The target is ribosome-binding factor A from Chloroflexota.

Target sequence: MSRRADRINGLLREEISLLLSREIKDPRLDGLISITRVDTSSDLRNARVFLSVMGDQASKDSALEGIQSAASFLRRSLRDRLKLRYVPFLKFAIDESIEDADTLLRLMDQIQDRPSTPDHPPEAPAYNGPLSFSHGS

Starting minibinder: DEEELELLMELYREAYPFYKRFKKSAENSPKGSPHYRLYRRFVKALESRMKKIRKLIKELLKKQ

This is the structural model for those sequences.
């Protein structure tokens, strides 16, 4: 990903977050919502905006509907705030990474709690690269 | 043992992208916010499990 795209993604994330907190009074967006990531296309015409919503699926669906209904306002406000000739079309999606990571953590705990435990629990160095251990054969 | 080693390595590979993403998400959240605290909890949980997995991998290789 290019440095220009990274800067634009960061800028859009910050500005959309500010607009949500200060300018939008839609009760569907009244919960604990965070803009976690913006992925702008290489031609700068489209941007995917990811929301983390604290709550159940109904809260996530409601927040998505609310922010989608505000899309035109957000684009106009971004245009007014930024020195861009063209603001990307905004597409919104829910960030499910917390739920996915929680599932992974539970799986890791189930496997680590199985009866076949390690015999020796010494401190281990970081595992960063090619496996280079004292006993390869 | 070889199957257990493969599983542990797979779990580590799946956990690392979440760890990196959540570190960035915490950096992008105001300190003290509910989202900041949530991401920090997950970063710490992932660090703990990844460290434990590295220990288990080392122990399995030592038995070889």
């Amino acid at each position: 990903m290019s440095r220009r795209a990274d800067r634009i993604n960061g800028l859009l994330r910050e500005e959309i977050s500010l607009l949500l907190s200060r300018e939008i009074k839609d009760p569907r967006l009244d919960g604990l919502i965070s803009i976690t990531r913006v992925d702008t296309s290489s031609d700068l015409r489209n941007a995917r905006v990811f929301l983390s919503v604290m709550g159940d699926q109904a809260s996530k669906d409601s927040a998505l509907e609310g922010i989608q209904s505000a899309a035109s306002f957000l684009r106009r406000s971004l245009r007014d705030r930024l020195k861009l000739r063209y603001v990307p079309f905004l597409k919104f999606a829910i960030d499910e990474s917390i739920e996915d990571a929680d599932t992974l953590l539970r799986l890791m705990d189930q496997i680590q709690d199985r009866p076949s435990t390690p015999d020796h629990p010494p401190e281990a160095p970081a595992y960063n690269g090619p496996l280079s251990f004292s006993h390869g054969s | 043992d070889e199957e257990e080693l493969e599983l542990l390595m797979e779990l580590y590979r799946e956990a690392y992208p979440f760890y990196k993403r959540f570190k960035k998400s915490a950096e992008n959240s105001p300190k003290g916010s509910p989202h900041y605290r949530l991401y920090r909890r997950f970063v710490k949980a992932l660090e703990s499990r990844m460290k434990k997995i590295r220990k288990l991998i080392k122990e399995l290789l030592k038995k070889q």

All structures here are computed, and each verdict on whether binding improves, worsens or holds is a prediction, not a measurement.

## Mutant 1: positions 12, 28, 52

With Y12->F, N28->S and K52->H, the binder scores below the starting design, which remains the parent. On helix 1, the shorter serine gives up N28's packing against target R13, a possible cost, and position 12 has no steady contact in either form. On helix 2, H52 lies against target Q112 as the lysine does, although the pose shifts.

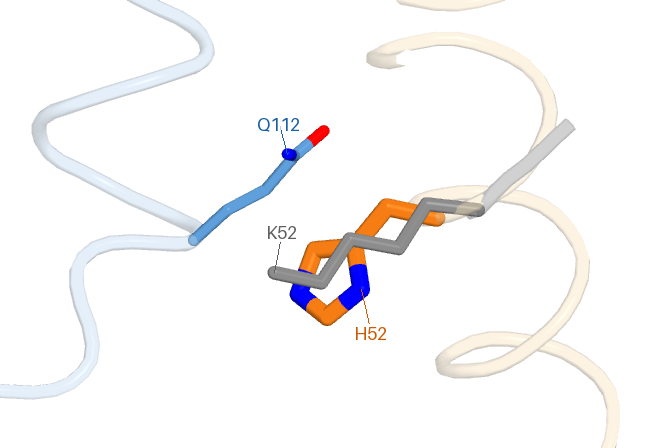
K52->H beside target Q112, with the old side chain gray, the new one orange and target residues blue. In every panel, a dashed line is a polar contact in that particular model; the discussion ignores those that don't recur across predictions.

## Mutant 2: positions 28, 49, 59

The combination N28->F, R49->H and E59->D is disfavored by the calculation. F28 still meets target R13, and position 59 stays off the interface. On helix 2, H49 keeps the packing on target L105 and M108 and makes a backbone hydrogen bond to Q112, but a hydrogen bond replaces the salt bridge to D109. Losing that charge pair may matter, as may a shift that ends binder H35's packing on target S52.

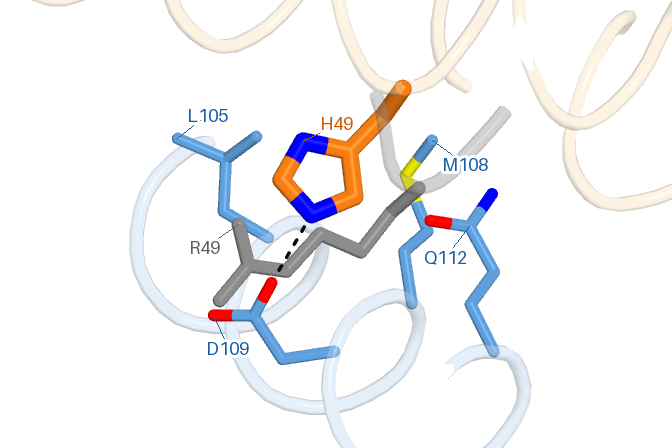
R49->H with target L105, M108, D109 and Q112.

## Mutant 3: positions 46, 54, 61

Under L46->V, R54->L and L61->M, all on helix 2, the modelled interaction gets weaker. Only position 46 holds a steady contact, with target L105, and valine retains it. The binder shifts and its H35 again stops packing on target S52, but the contacts offer no clear cause.

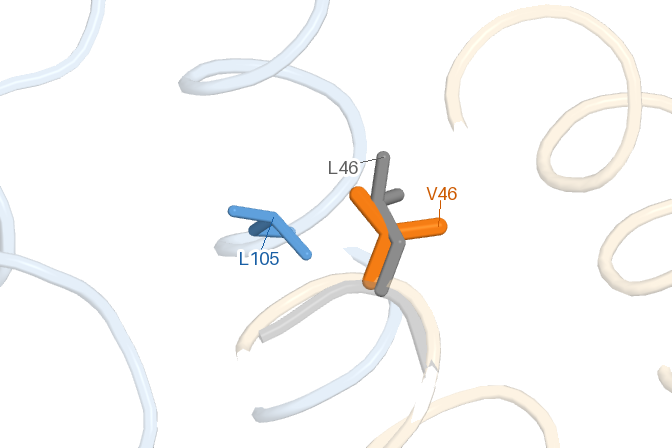
L46->V against target L105, with the old binder laid onto the new pose.

## Mutant 4: positions 12, 22, 49

A binder carrying Y12->N, F22->I and R49->K is less likely to bind, by the model. N12 stays clear of the target, I22 still covers target S97, I98 and A101, and K49 preserves the packing and the D109 salt bridge. The pose moves, however, gaining contacts at target R13 and T36 while binder E14 and A15 leave target L104 and M108. That hydrophobic packing may be worth more than what replaces it.

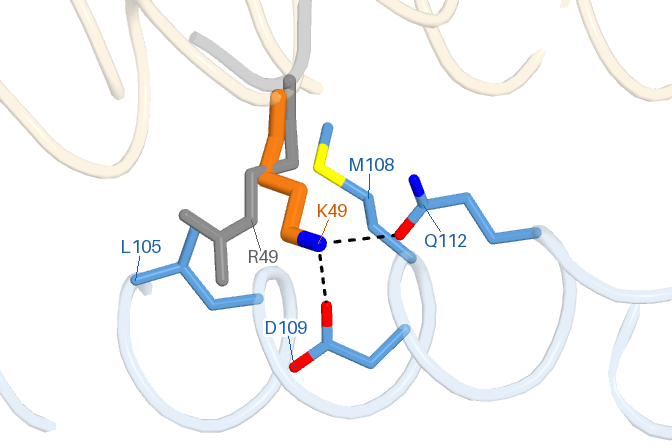
R49->K with target L105, M108, D109 and Q112, the old binder laid onto the new pose.

## Mutant 5: positions 18, 39, 58

F18->Y, Y39->R and K58->R are together predicted to be deleterious. On helix 1, Y18 keeps the phenylalanine's contacts and adds a hydrogen bond to target D100. On helix 2, position 58 remains uninvolved, while R39 abandons target I98 and only grazes S34, T36 and S52. The shifted binder also loses packing at A15 and P34 and a hydrogen bond from H35, losses that plausibly outweigh the new bond.

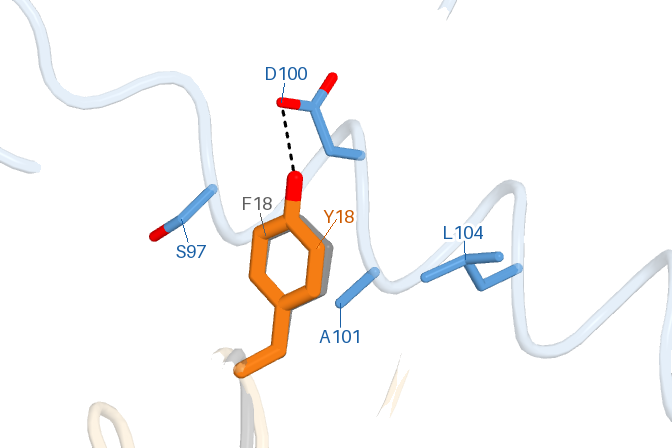
F18->Y among target S97, D100, A101 and L104, the old binder laid onto the new pose.

## Mutant 6: positions 4, 21, 61

The set E4->K, R21->K and L61->M is predicted to be neutral, so the parent is unchanged. R21 on helix 1 sits near the like charge of target R37, whereas K21 forms a salt bridge with target D95 and a hydrogen bond to S97. K4 brushes target I111, and M61 makes no steady contact. The better charge pairing may be offset by a shift that costs binder P34 and H35 some packing.

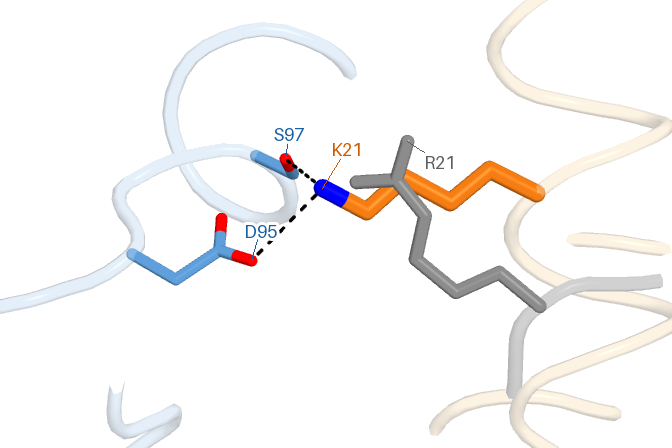
R21->K with target D95 and S97.

## Mutant 7: positions 42, 45, 53

F42->K, A45->E and I53->T on helix 2 are favored by the calculation, and all three pass into the new parent. K42 gives up the ring's packing on target A101 and L105, but still lies on I98 and forms a salt bridge with D102. E45 keeps the contact with target L105, despite sitting near the like charge of D102. T53 exchanges packing on target M108 for a hydrogen bond to Q112, and in the shifted pose binder L56 also reaches Q112. Polar partners appear to suit this side of the target helix, though no single substitution can be credited.

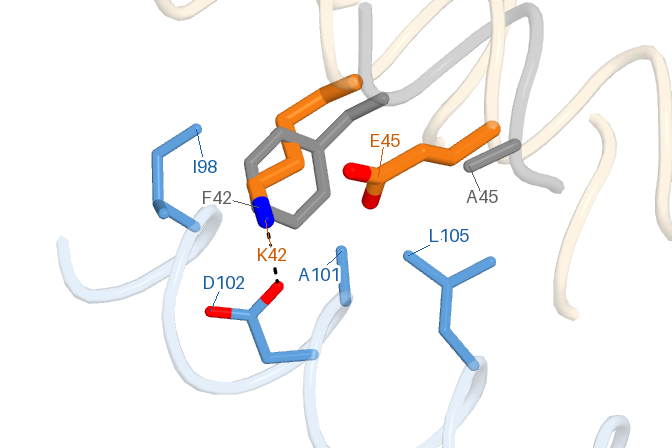
F42->K and A45->E with target I98, A101, D102 and L105.

## Mutant 8: positions 1, 45, 60

With D1->S, E45->L and L60->I, the mutant scores level with the parent and is not kept. Positions 1 and 60, near the chain ends, have no steady contacts. L45 packs on target L105 without the charge conflict at D102, which suggests that the conflict costs little and that glutamate is not essential here.

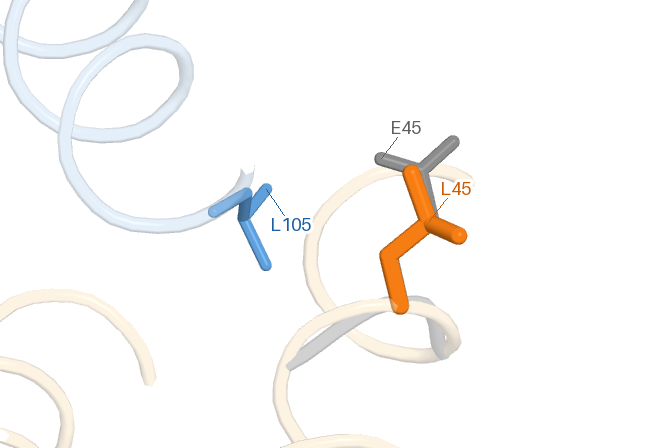
E45->L against target L105, the old binder laid onto the new pose.

## Mutant 9: positions 8, 35, 45

The modelled interaction weakens with L8->M, H35->Y and E45->D. M8 packs on target I111, which leucine only skims, and D45 stays on L105. Early in helix 2, Y35 keeps the histidine's contacts and adds hydrogen bonds to the backbone of target L32 and M54. Neighboring binder P34 loses target M54, perhaps displaced by the larger ring, but the contacts otherwise leave the decline unexplained.

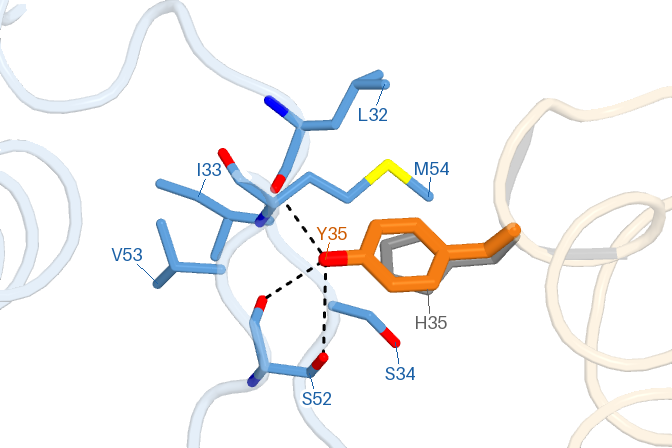
H35->Y with target L32, I33, S34, S52, V53 and M54.

## Mutant 10: positions 4, 39, 46

E4->I, Y39->W and L46->D make the binder far less likely to bind, by the model. No reliable pose emerges, so only the parent's contacts offer clues. There, E4 pairs with target R114, Y39 packs on I98 and hydrogen-bonds to S52, and L46 rests on L105. A carboxylate against that leucine is a likely penalty, and tryptophan may also crowd the tyrosine's site.

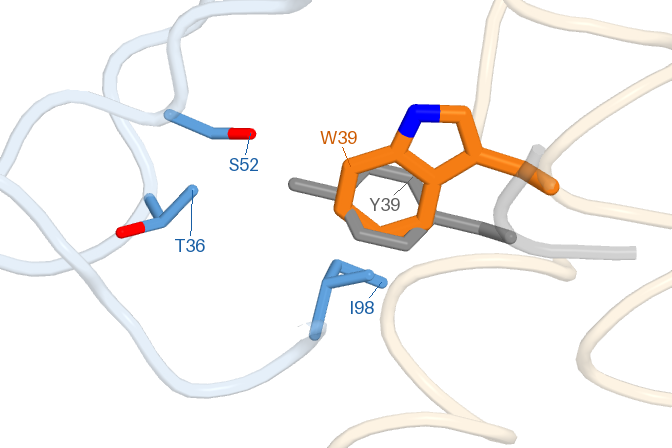
Y39->W near target T36, S52 and I98, the mutant laid onto the parent's pose.

## Mutant 11: positions 11, 22, 34

The calculation strongly disfavors L11->F, F22->A and P34->S. The complex cannot be placed with confidence. In the parent, L11 fits against target L107, M108 and I111, F22 covers S97, I98 and A101, and P34 touches M54. Extra bulk at the first site and lost hydrophobic surface at the others could each contribute.

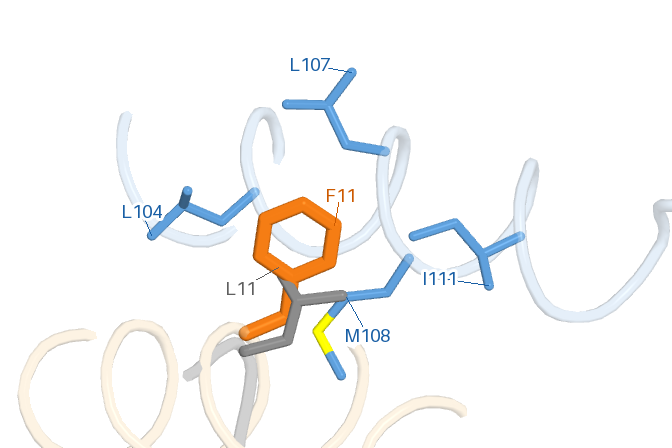
L11->F with target L104, L107, M108 and I111.

## Mutant 12: positions 1, 49, 50

The mutant with D1->Y, R49->Y and M50->F scores far below the parent. Y1 has no steady contact, and F50 loses methionine's light touch on target M108. Y49 packs on target L105, M108, D109 and Q112, but offers D109 a hydrogen bond in place of a salt bridge. As with histidine, broad contact seems not to replace the positive charge.

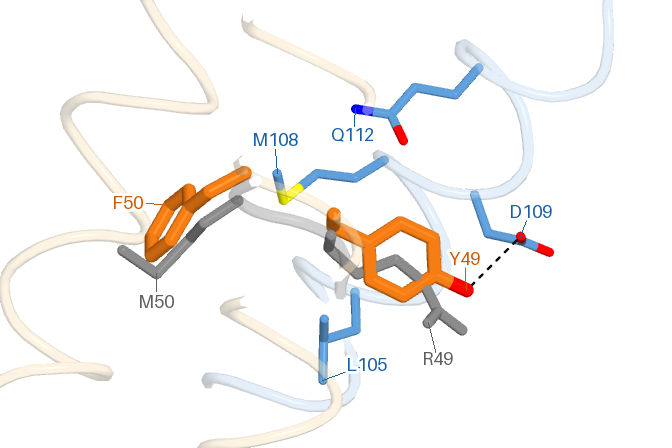
R49->Y and M50->F with target L105, M108, D109 and Q112.

## Mutant 13: positions 14, 45, 46

E14->F, E45->Y and L46->V are predicted to be severely deleterious. The model finds no trustworthy arrangement. The parent's E14 packs on target L104, while E45 and L46 share L105. The two new rings may not fit there, and valine also appears in an earlier disfavored mutant, but the cause is unresolved.

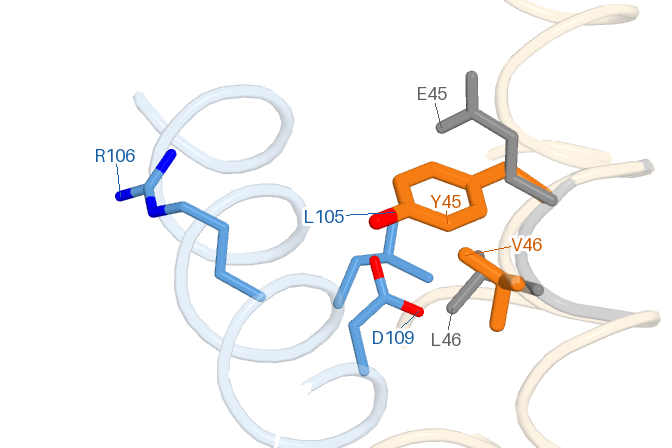
E45->Y and L46->V near target L105, R106 and D109, the mutant laid onto the parent's pose.

## Mutant 14: positions 22, 49, 50

After F22->Y, R49->D and M50->A, the modelled interaction is much weaker. With no dependable pose, the explanation is an inference: aspartate replaces the salt bridge to target D109 with likely repulsion. Y22 also brings a hydroxyl toward the largely nonpolar site at target I98 and A101, and A50 is probably too short to reach M108.

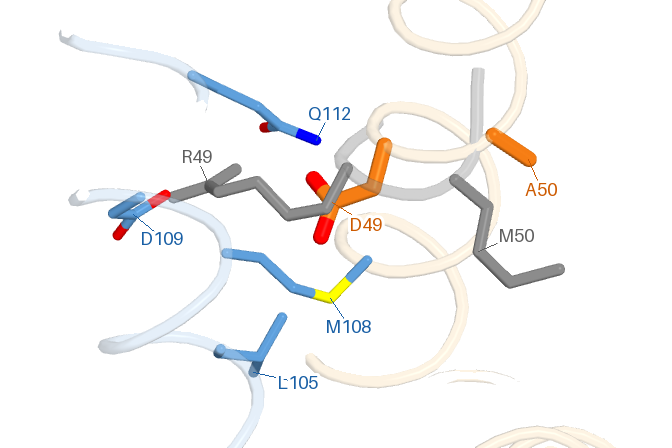
R49->D and M50->A near target L105, M108, D109 and Q112, the mutant laid onto the parent's pose.

## Mutant 15: positions 3, 46, 49

E3->K, L46->F and R49->E are heavily disfavored by the calculation. The pose is again uncertain. E3 has no steady contact in the parent, so suspicion falls on helix 2, where glutamate would face the acidic target D109 and phenylalanine may be too large against L105.

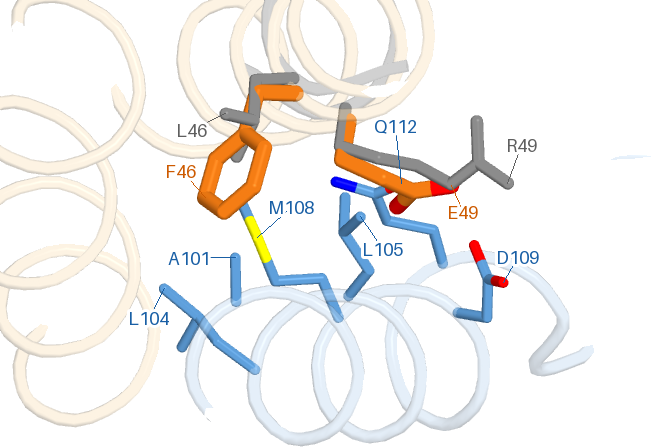
R49->E and L46->F near target L105, M108 and D109, the mutant laid onto the parent's pose.

## Mutant 16: positions 22, 28, 29

By the model, F22->M, N28->R and S29->D leave the binder much less likely to bind. M22 keeps target S97 and A101 but loses I98. R28 only grazes target R13, a like charge, and D29 in the connecting loop loses a faint contact with S34. The shifted pose gains packing at target I111 and S97 but loses contacts at L104, M108 and L32, suggesting a poorly seated helix 1.

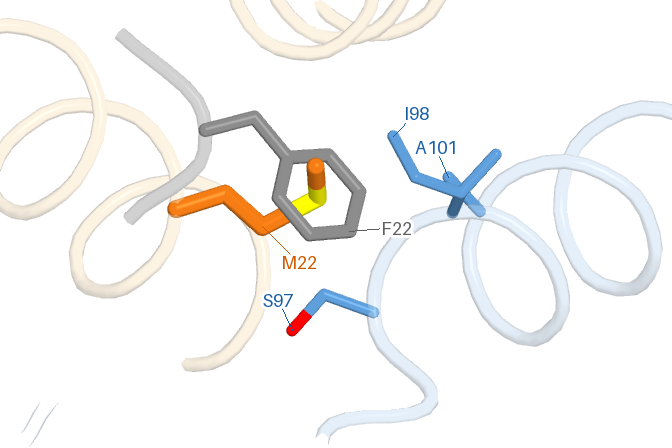
F22->M with target S97, I98 and A101.

## Mutant 17: positions 25, 28, 56

S25->N, N28->F and L56->M are predicted to be beneficial, and all three are kept. Near the end of helix 1, N25 hydrogen-bonds to target R13, where serine has no steady contact. F28 extends the packing from R13 to target E14 and S17. M56 stays on target Q112, while binder Y39 loses its hydrogen bond to target S52. F28 reaches only R13 in the disfavored mutant 2, so any benefit probably depends on the accompanying residues.

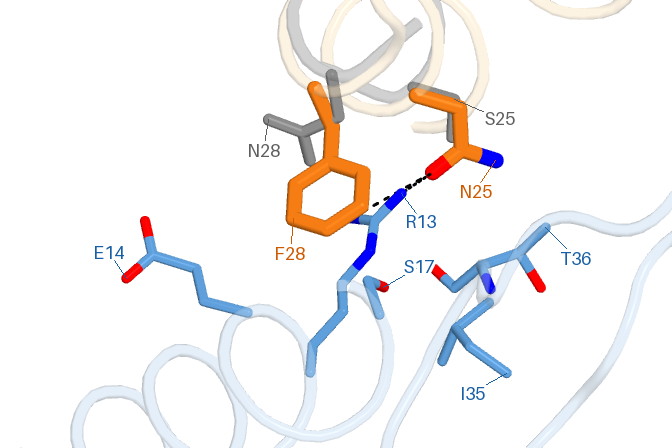
N28->F and S25->N with target R13, E14, S17, I35 and T36.

## What the predictions favor

Mutant 17 is the best design, with a confidently modelled interface, and scores far above the start. It carries S25->N, N28->F, F42->K, A45->E, I53->T and L56->M.

Final sequence: DEEELELLMELYREAYPFYKRFKKNAEFSPKGSPHYRLYRRKVKELESRMKKTRKMIKELLKKQ

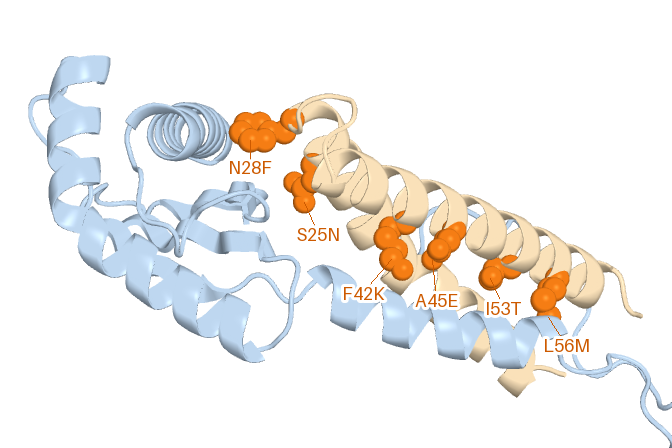
The final complex, with the target pale blue, the binder pale orange and side chains that differ from the start as orange spheres.

The predictions favor hydrophobic coverage of the target helix from S97 to I111, supplied by binder L7, L11, A15, F18, F22, L38, Y39 and L46. Binder P34 and H35 hold the neighboring strands and loops, with histidine hydrogen-bonding to target S52. Around this core, the favored design has positive side chains at 42 and 49 for target D102 and D109, and a small hydrogen-bonding one at 53 for Q112. An amide at 25 and an aromatic ring at 28 engage the target helix around R13. Position 45 accepts glutamate or leucine.

Because substitutions come in groups, the warnings are tentative. The calculations argue against neutral or acidic residues at 49, replacing F22 or L46, and poses that pull helix 1 off target L104 and M108. Added hydrogen bonds do not reliably improve predicted binding when existing packing is lost.